The target is a cupin type-2 domain-containing protein from Gammaproteobacteria.

Target sequence: MSGRGKYFVKDHKPFQMETYSNYPQPLLDAMSVTRMVGPKGVLQEGDIRVTGFSLEPGAFYDDHVHPHPEIYIFLTGTAECQWGDEGFTAEPGTVTHCPPNLPHAMRVTSDEPLTAYIIGWAPGGDQEALNSPSVLLGGGRL

Starting minibinder sequence: QEPSTLLRIAYIILYLFSENSGNPFFEDFFEKLEEIEKLPEEEQEDEALEILAEIVRKQFGIP

In silico complex, binder last:
Amino acid sequence: MSGRGKYFVKDHKPFQMETYSNYPQPLLDAMSVTRMVGPKGVLQEGDIRVTGFSLEPGAFYDDHVHPHPEIYIFLTGTAECQWGDEGFTAEPGTVTHCPPNLPHAMRVTSDEPLTAYIIGWAPGGDQEALNSPSVLLGGGRL
Amino acid sequence: QEPSTLLRIAYIILYLFSENSGNPFFEDFFEKLEEIEKLPEEEQEDEALEILAEIVRKQFGIP
Repeated sequence: MSGRGKYFVKDHKPFQMETYSNYPQPLLDAMSVTRMVGPKGVLQEGDIRVTGFSLEPGAFYDDHVHPHPEIYIFLTGTAECQWGDEGFTAEPGTVTHCPPNLPHAMRVTSDEPLTAYIIGWAPGGDQEALNSPSVLLGGGRL
Repeated sequence: QEPSTLLRIAYIILYLFSENSGNPFFEDFFEKLEEIEKLPEEEQEDEALEILAEIVRKQFGIP
């Protein structure tokens, strides 16, 4: 039962997203995050983060990159997505892997918010990669 | 030995779905993860990703 009890997140409360100064304000206004696991989360893990993520209907998160890998587990809503050269529609239950430094973008197409768990981790223990901020590339591929 | 990072992620996501849903079917997944944990770390990664996808499909009723 080695891992079972460490990761239960009961009574978790939302945290304010830290502002990314180089993100456009309309995107920041449409985005909500909750740190569930990792620094400032209910569960403290140094090398794994789980973020509850939300985008309002019609929101567009243009191409961005970061040096840590991510898995998205989409929970509600729908979005048109571009992960590198692969386009797809995200729906509840869609699971995606985003390798390090892969440009990824999404546009919410549902009338309800798009929500997901976003899991990021330190690749090979590289904490600096995990802690590096996302870089918004733009480009409008969606 | 220590579980790989992807296996630890699978445990975390399984707990998030299992404890909040009350679905006893997720107990079988805990047993599967425990068996995967016995594998060498390099072999755990592919198995963990496949199990994670199954856990999510089960949560959303997708075959």

All structures and binding effects described here are computed predictions, not measurements.

## Candidate 1: Y15S and F26Y

With Y15S and F26Y, the predicted interaction is about as strong as before. Neither binder position starts with a stable target contact. Ser15 now grazes the target's Tyr7, Phe8 and Val9, while Tyr26 stays unengaged. The binder moves, and its Arg8 trades a salt bridge with target Glu45 for contact with target Tyr7. The starting sequence remains the working design.

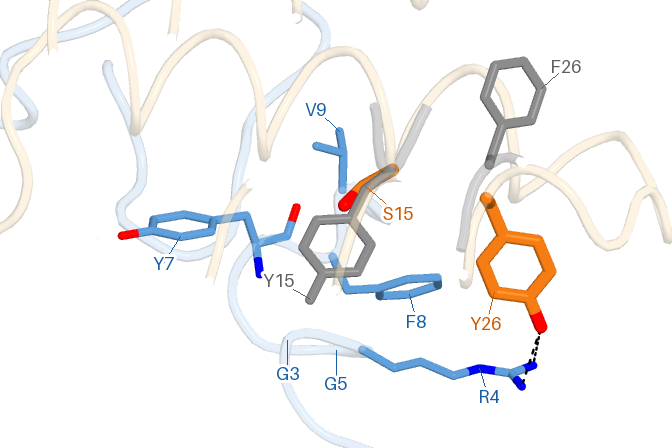
Y15S and F26Y with target Arg4, Tyr7, Phe8 and Val9; old side chains are gray, new ones orange and target residues blue. Each close-up shows one of several predicted models, with close polar atoms joined by dashes; a bond that most other predictions lack is treated as absent in the text.

## Candidate 2: R8H and F30M

Predicted affinity for the R8H, F30M variant falls steeply. Binder Arg8, on helix 1, forms salt bridges with the target's Glu45 and Asp47 and lies against its Ile48, whereas binder Phe30 has no lasting partner. The variant cannot be placed reliably on the target. Histidine is shorter than arginine and mostly uncharged, which makes R8H the likelier cause. Neither swap is kept.

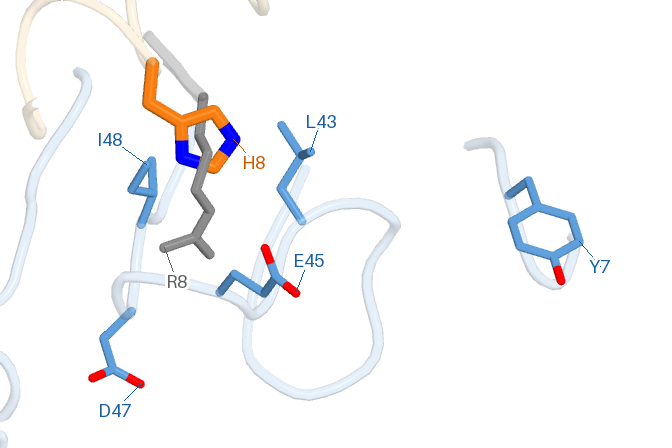
R8H with target Glu45, Asp47 and Ile48.

## Candidate 3: I12P and E31D

I12P with E31D is expected to weaken the complex greatly. Binder Ile12 rests on the target's Val37 and Ile48, while binder Glu31 lies outside the interface. No dependable bound structure emerges, and both swaps are dropped. Proline lacks the backbone hydrogen that a helix needs, so it probably distorts helix 1 as well as removing a hydrophobic contact.

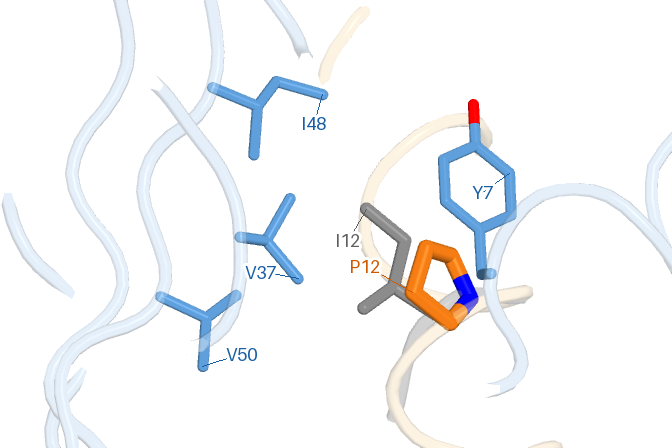
I12P, overlaid on the working design's pose, with target Val37, Ile48 and Val50.

## Candidate 4: T5W and I13S

T5W and I13S sharply weaken predicted binding. On helix 1, binder Thr5 meets the target's Ile48 and Trp121, and binder Ile13 covers its Ile73 and Ile119. The variant's position on the target is uncertain. Tryptophan may crowd the first site, or serine may be too small and polar for the second. The working design stands.

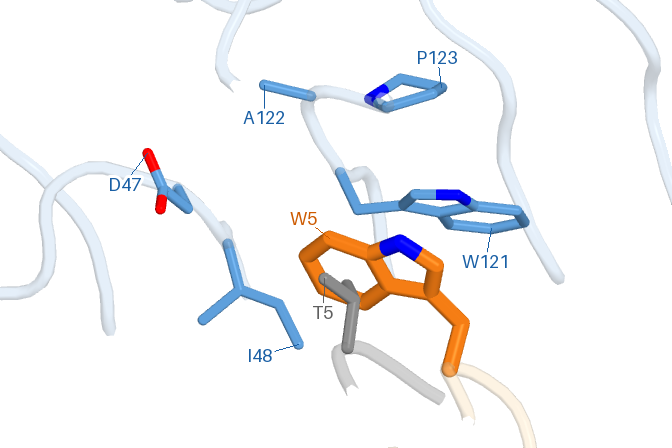
T5W with target Ile48, Trp121 and Pro123.

## Candidate 5: L16F, E31K and L52I

Due to L16F, E31K and L52I, the modelled interaction is undermined, so the set is discarded. Binder Leu16 touches the target's Val50 and Tyr117; phenylalanine keeps Tyr117 but exchanges Val50 for Met36. The binder resettles, and its Phe17 leaves target Leu75. Of the other new binder residues, Ile52 brushes target Ile71 and Val95, and Lys31 stays free. The larger ring at position 16 may sit less well against the strands, though its effect is not isolated.

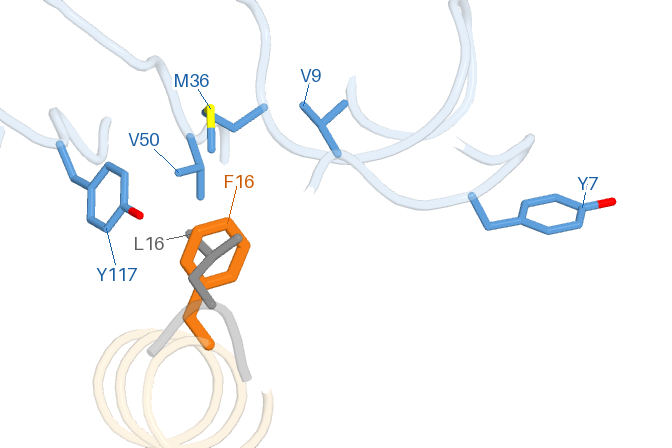
L16F with target Met36, Val50 and Tyr117.

## Candidate 6: L16V and N20H

Predicted affinity for the L16V, N20H variant drops a long way, and neither swap is retained. No trustworthy complex is obtained. Valine is shorter and less suited to a helix than leucine, and may fail to reach the target's Val50 and Tyr117. Binder Asn20 only skims target Phe8, but a bulkier histidine there could also contribute.

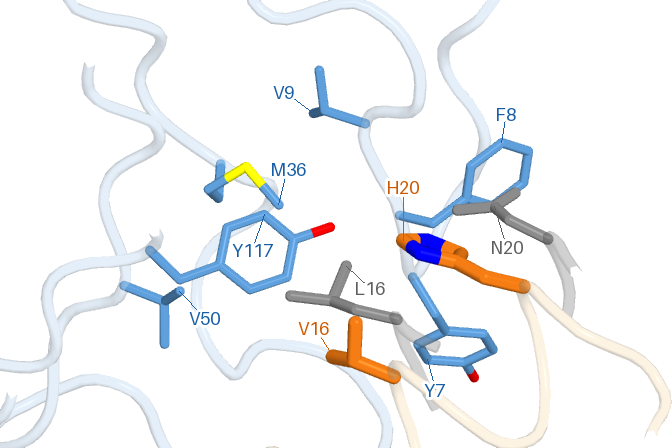
L16V and N20H with target Phe8, Val50 and Tyr117.

## Candidate 7: L16R and L52V

L16R with L52V is expected to leave the complex much weaker. Binder Leu52 has no regular target partner, but Arg16 would bring a charge to the largely nonpolar site at target Val50 and Tyr117. The binding mode becomes unclear, and the pair is set aside. Taken together, the aromatic, shorter and charged replacements suggest that leucine's size and shape suit position 16, although each comes with other swaps.

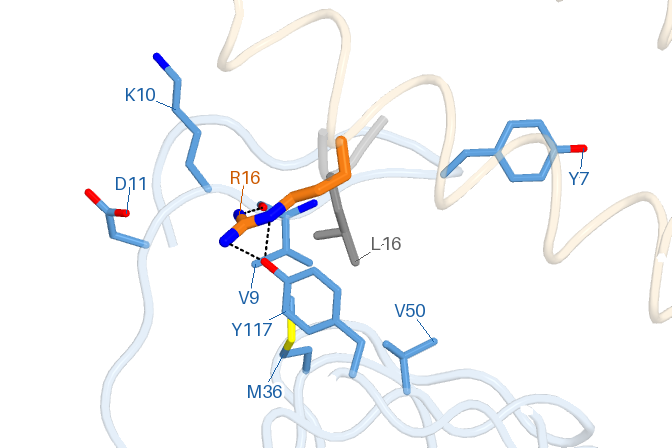
L16R with target Met36, Val50 and Tyr117.

## Candidate 8: I13V, G22S and F26Y

I13V, G22S and F26Y improve predicted binding, and this candidate becomes the working design. Binder Val13 keeps target Ile73 but gives up Ile119. Ser22, in a binder loop, and Tyr26, on helix 2, remain off the target. As the binder adjusts, its Tyr15 meets target Phe8, its Arg8 releases target Glu45, and its Phe17 parts from target Leu75. A smaller, still hydrophobic residue at position 13 may let helix 1 seat differently, but the contacts do not clearly explain the gain.

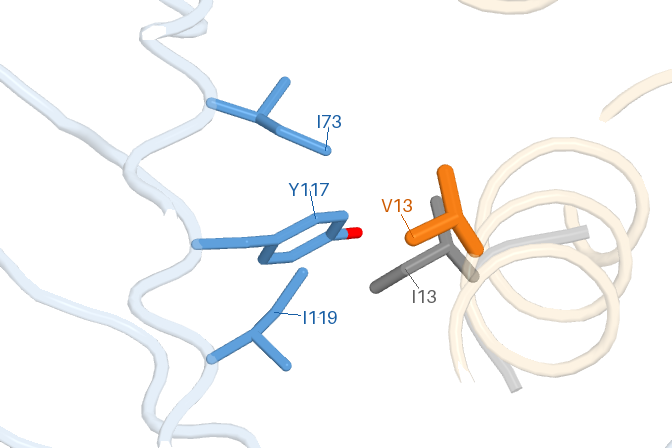
I13V with target Ile73, Tyr117 and Ile119.

## Candidate 9: R8Y and V56A

Due to R8Y and V56A, the predicted interaction is severely undermined. Tyrosine cannot reproduce binder Arg8's salt bridge with target Asp47. On helix 3, binder Val56 fits against the target's Ile73, Gly93 and Val95, a patch that alanine would probably underfill. Either loss could explain why the variant finds no convincing placement, and both swaps are abandoned.

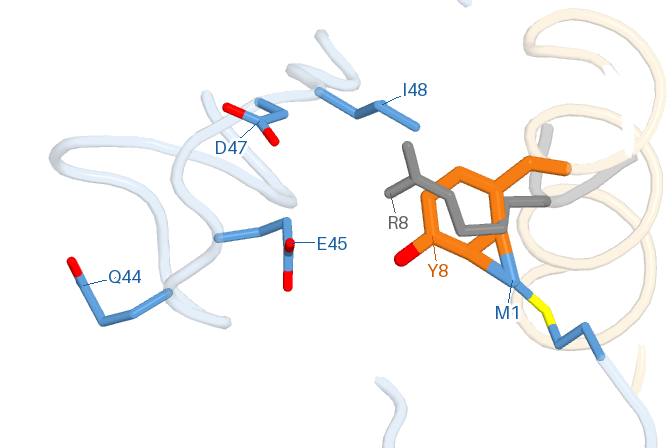
R8Y with target Glu45, Asp47 and Ile48.

## Candidate 10: L6S and E19D

Predicted affinity for the L6S, E19D variant goes down, so the working design is unchanged. Binder Ser6 loses leucine's faint contact with target Ile71, while binder Asp19, unlike the glutamate it replaces, grazes target Lys6 and Tyr7. In the altered arrangement, binder Phe17 regains target Leu75 and binder Tyr15 loses target Phe8. These changes are modest; serine and aspartate both favor a helix less than the original residues, which may matter more.

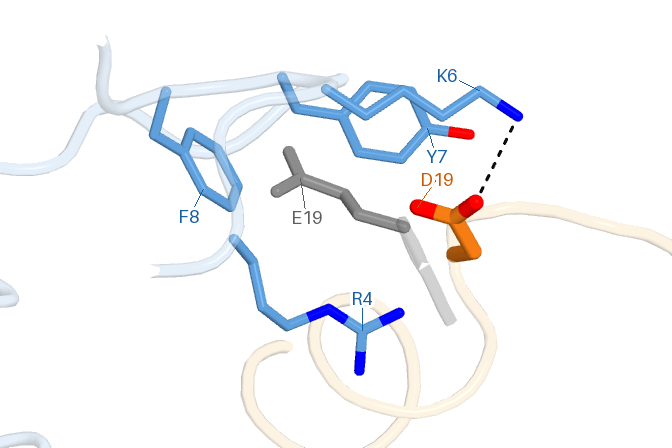
E19D with target Lys6, Tyr7 and Phe8.

## Candidate 11: I9W, I12S and F60L

I9W, I12S and F60L together are expected to weaken the complex drastically. All three alter hydrophobic contacts: binder Ile9 with target Ile48, Ile119 and Trp121; binder Ile12 with target Phe8, Val37 and Ile48; and binder Phe60 with target Leu75, Pro92 and Gly93. The modelling yields no credible arrangement. Excess bulk at position 9, polarity at 12 and reduced coverage at 60 are all plausible causes. None of the swaps is kept.

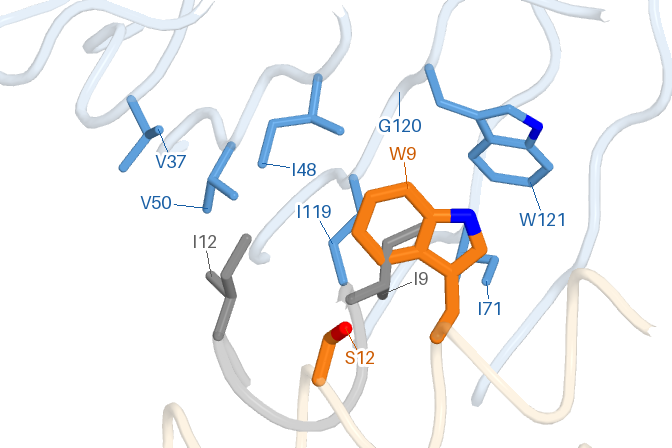
I9W and I12S with target Val37, Ile48, Ile119 and Trp121.

## Candidate 12: R8E and E19A

R8E and E19A greatly weaken computed binding and are dropped. Binder Glu8 still touches target Ile48, but the salt bridge with target Asp47 is gone, and like charges probably repel. Binder Ala19, like Glu19, has no stable partner. Elsewhere, binder Tyr15 loses target Phe8, and binder Glu27 and Phe30 lose a salt bridge and a packing contact, respectively, with target Arg4. As with histidine and tyrosine, the result is consistent with a need for positive charge at position 8.

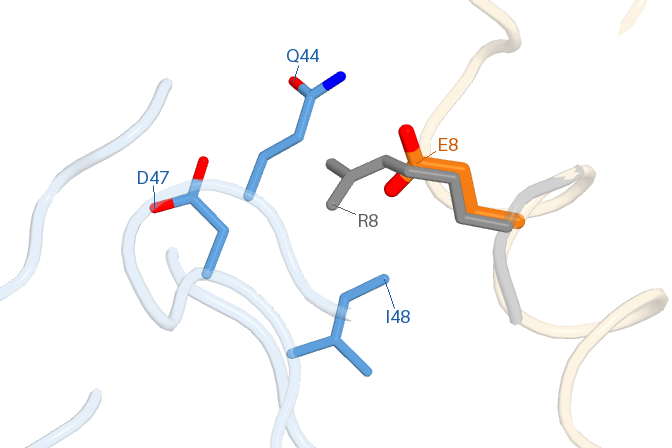
R8E with target Gln44, Asp47 and Ile48.

## Candidate 13: L6H and E19L

With L6H and E19L, the predicted interaction is essentially undisturbed. Binder His6 lies against target Trp121, replacing leucine's glancing contact with Ile71, and the previously unengaged binder position 19 now reaches target His12. Both positions appear to tolerate change, but the new contacts bring no clear benefit and are not carried forward.

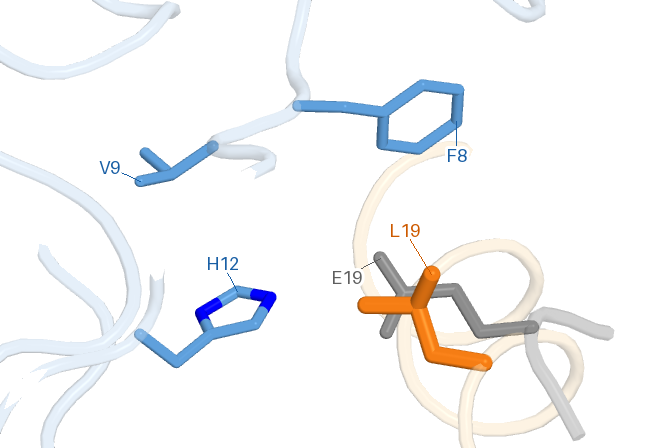
E19L with target Phe8, Val9 and His12.

## Candidate 14: Y11R and E31K

Predicted affinity for the Y11R, E31K variant goes up, making it the working design. Neither binder position holds a persistent target contact before or after. The binder repositions, losing the contact of its Tyr15 with target Phe8 and the salt bridge of its Glu27 with target Arg4, so both seem dispensable. The contacts do not account for the gain. Added positive charge might complement the target's acidic residues at a distance, although E31K is also part of the less favorable candidate 5.

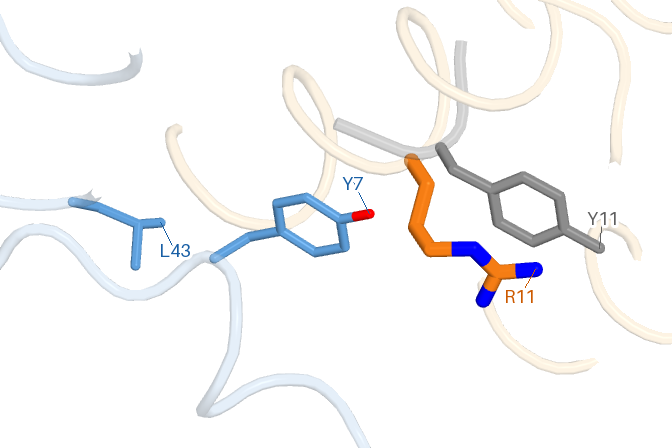
Y11R with target Tyr7 and Leu43.

## Candidate 15: E19F and V56W

E19F with V56W is expected to weaken the complex substantially. Binder Glu19 has no fixed partner, whereas binder Val56 sits directly on the target's Ile73, Gly93 and Val95. The variant has no well-defined bound position and is discarded. Tryptophan is probably too large here; together with the alanine variant, this suggests a site that favors an intermediate size.

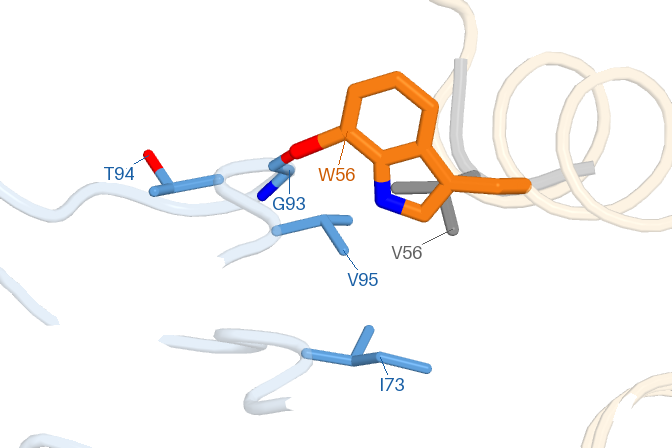
V56W with target Ile73, Gly93 and Val95.

## Candidate 16: Y15S and A53L

Y15S and A53L improve predicted binding, and both enter the working design. Binder position 15 has no consistent target contact as either tyrosine or serine. On helix 3, binder Leu53 reaches target Val95, which the short alanine does not. This extension of the hydrophobic surface beside binder Val56 is the likelier source of the gain, since Y15S makes little difference alongside F26Y in candidate 1, though neither swap is tested alone.

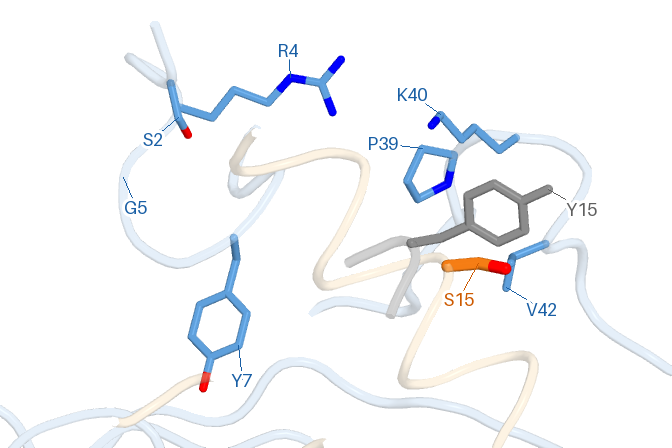
Y15S with target Arg4, Tyr7 and Pro39.

## Candidate 17: T5V, L53F and V56G

Due to T5V, L53F and V56G, the computed interaction is badly undermined, and the swaps are not kept. Beforehand, binder Thr5 touches target Trp121, and binder Leu53 and Val56 share target Val95. Afterwards, the complex cannot be modelled with confidence. Glycine removes the side chain that covers target Ile73, Gly93 and Val95 and may loosen helix 3, making it the leading suspect, but the other swaps could contribute.

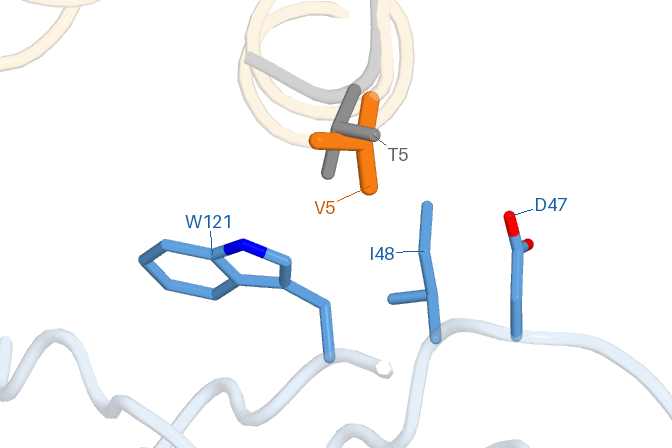
T5V with target Asp47, Ile48 and Trp121.

## The final design

Candidate 16 is the best overall, carrying Y11R, I13V, Y15S, G22S, F26Y, E31K and A53L. It is predicted to bind far better than the starting design, and its interface is modelled with confidence.

Final sequence: QEPSTLLRIARIVLSLFSENSSNPFYEDFFKKLEEIEKLPEEEQEDEALEILLEIVRKQFGIP

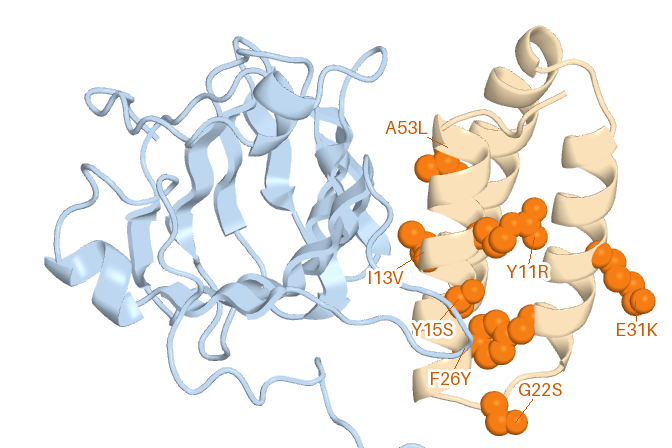
The whole final complex, with the target pale blue, the binder pale orange and side chains that differ from the start as orange spheres.

## What the target wants

The predictions favor a binder that covers the target's hydrophobic strands with helices 1 and 3 and pairs a positive charge with its acidic loop. Binder Arg8 supplies that charge, bridging target Glu45 and Asp47 in the final model; the Asp47 bridge is the more persistent.

Along helix 1, the favored side chains are a compact Thr5 at target Trp121, aliphatic Ile9 and Ile12 around target Ile48, and Val13 on target Ile73. Binder Leu16 and Phe17 lie against target Tyr117, to which binder Asn20 makes a hydrogen bond. Helix 3 contributes Leu53 at target Val95, a medium-sized Val56 over target Ile73, Gly93 and Val95, and an aromatic Phe60 across target Leu75, Pro92 and Gly93. The binder's Ile62, just beyond the helix, also meets target Gly93.

Because swaps are always tested in groups, the cautions are inferences. The predictions argue against removing or reversing the charge at binder position 8, placing proline or serine in the hydrophobic face of helix 1, or putting tryptophan at positions 5 or 9. They also disfavor replacing Leu16 with a shorter, aromatic or charged residue, and making position 56 either smaller or much larger than valine.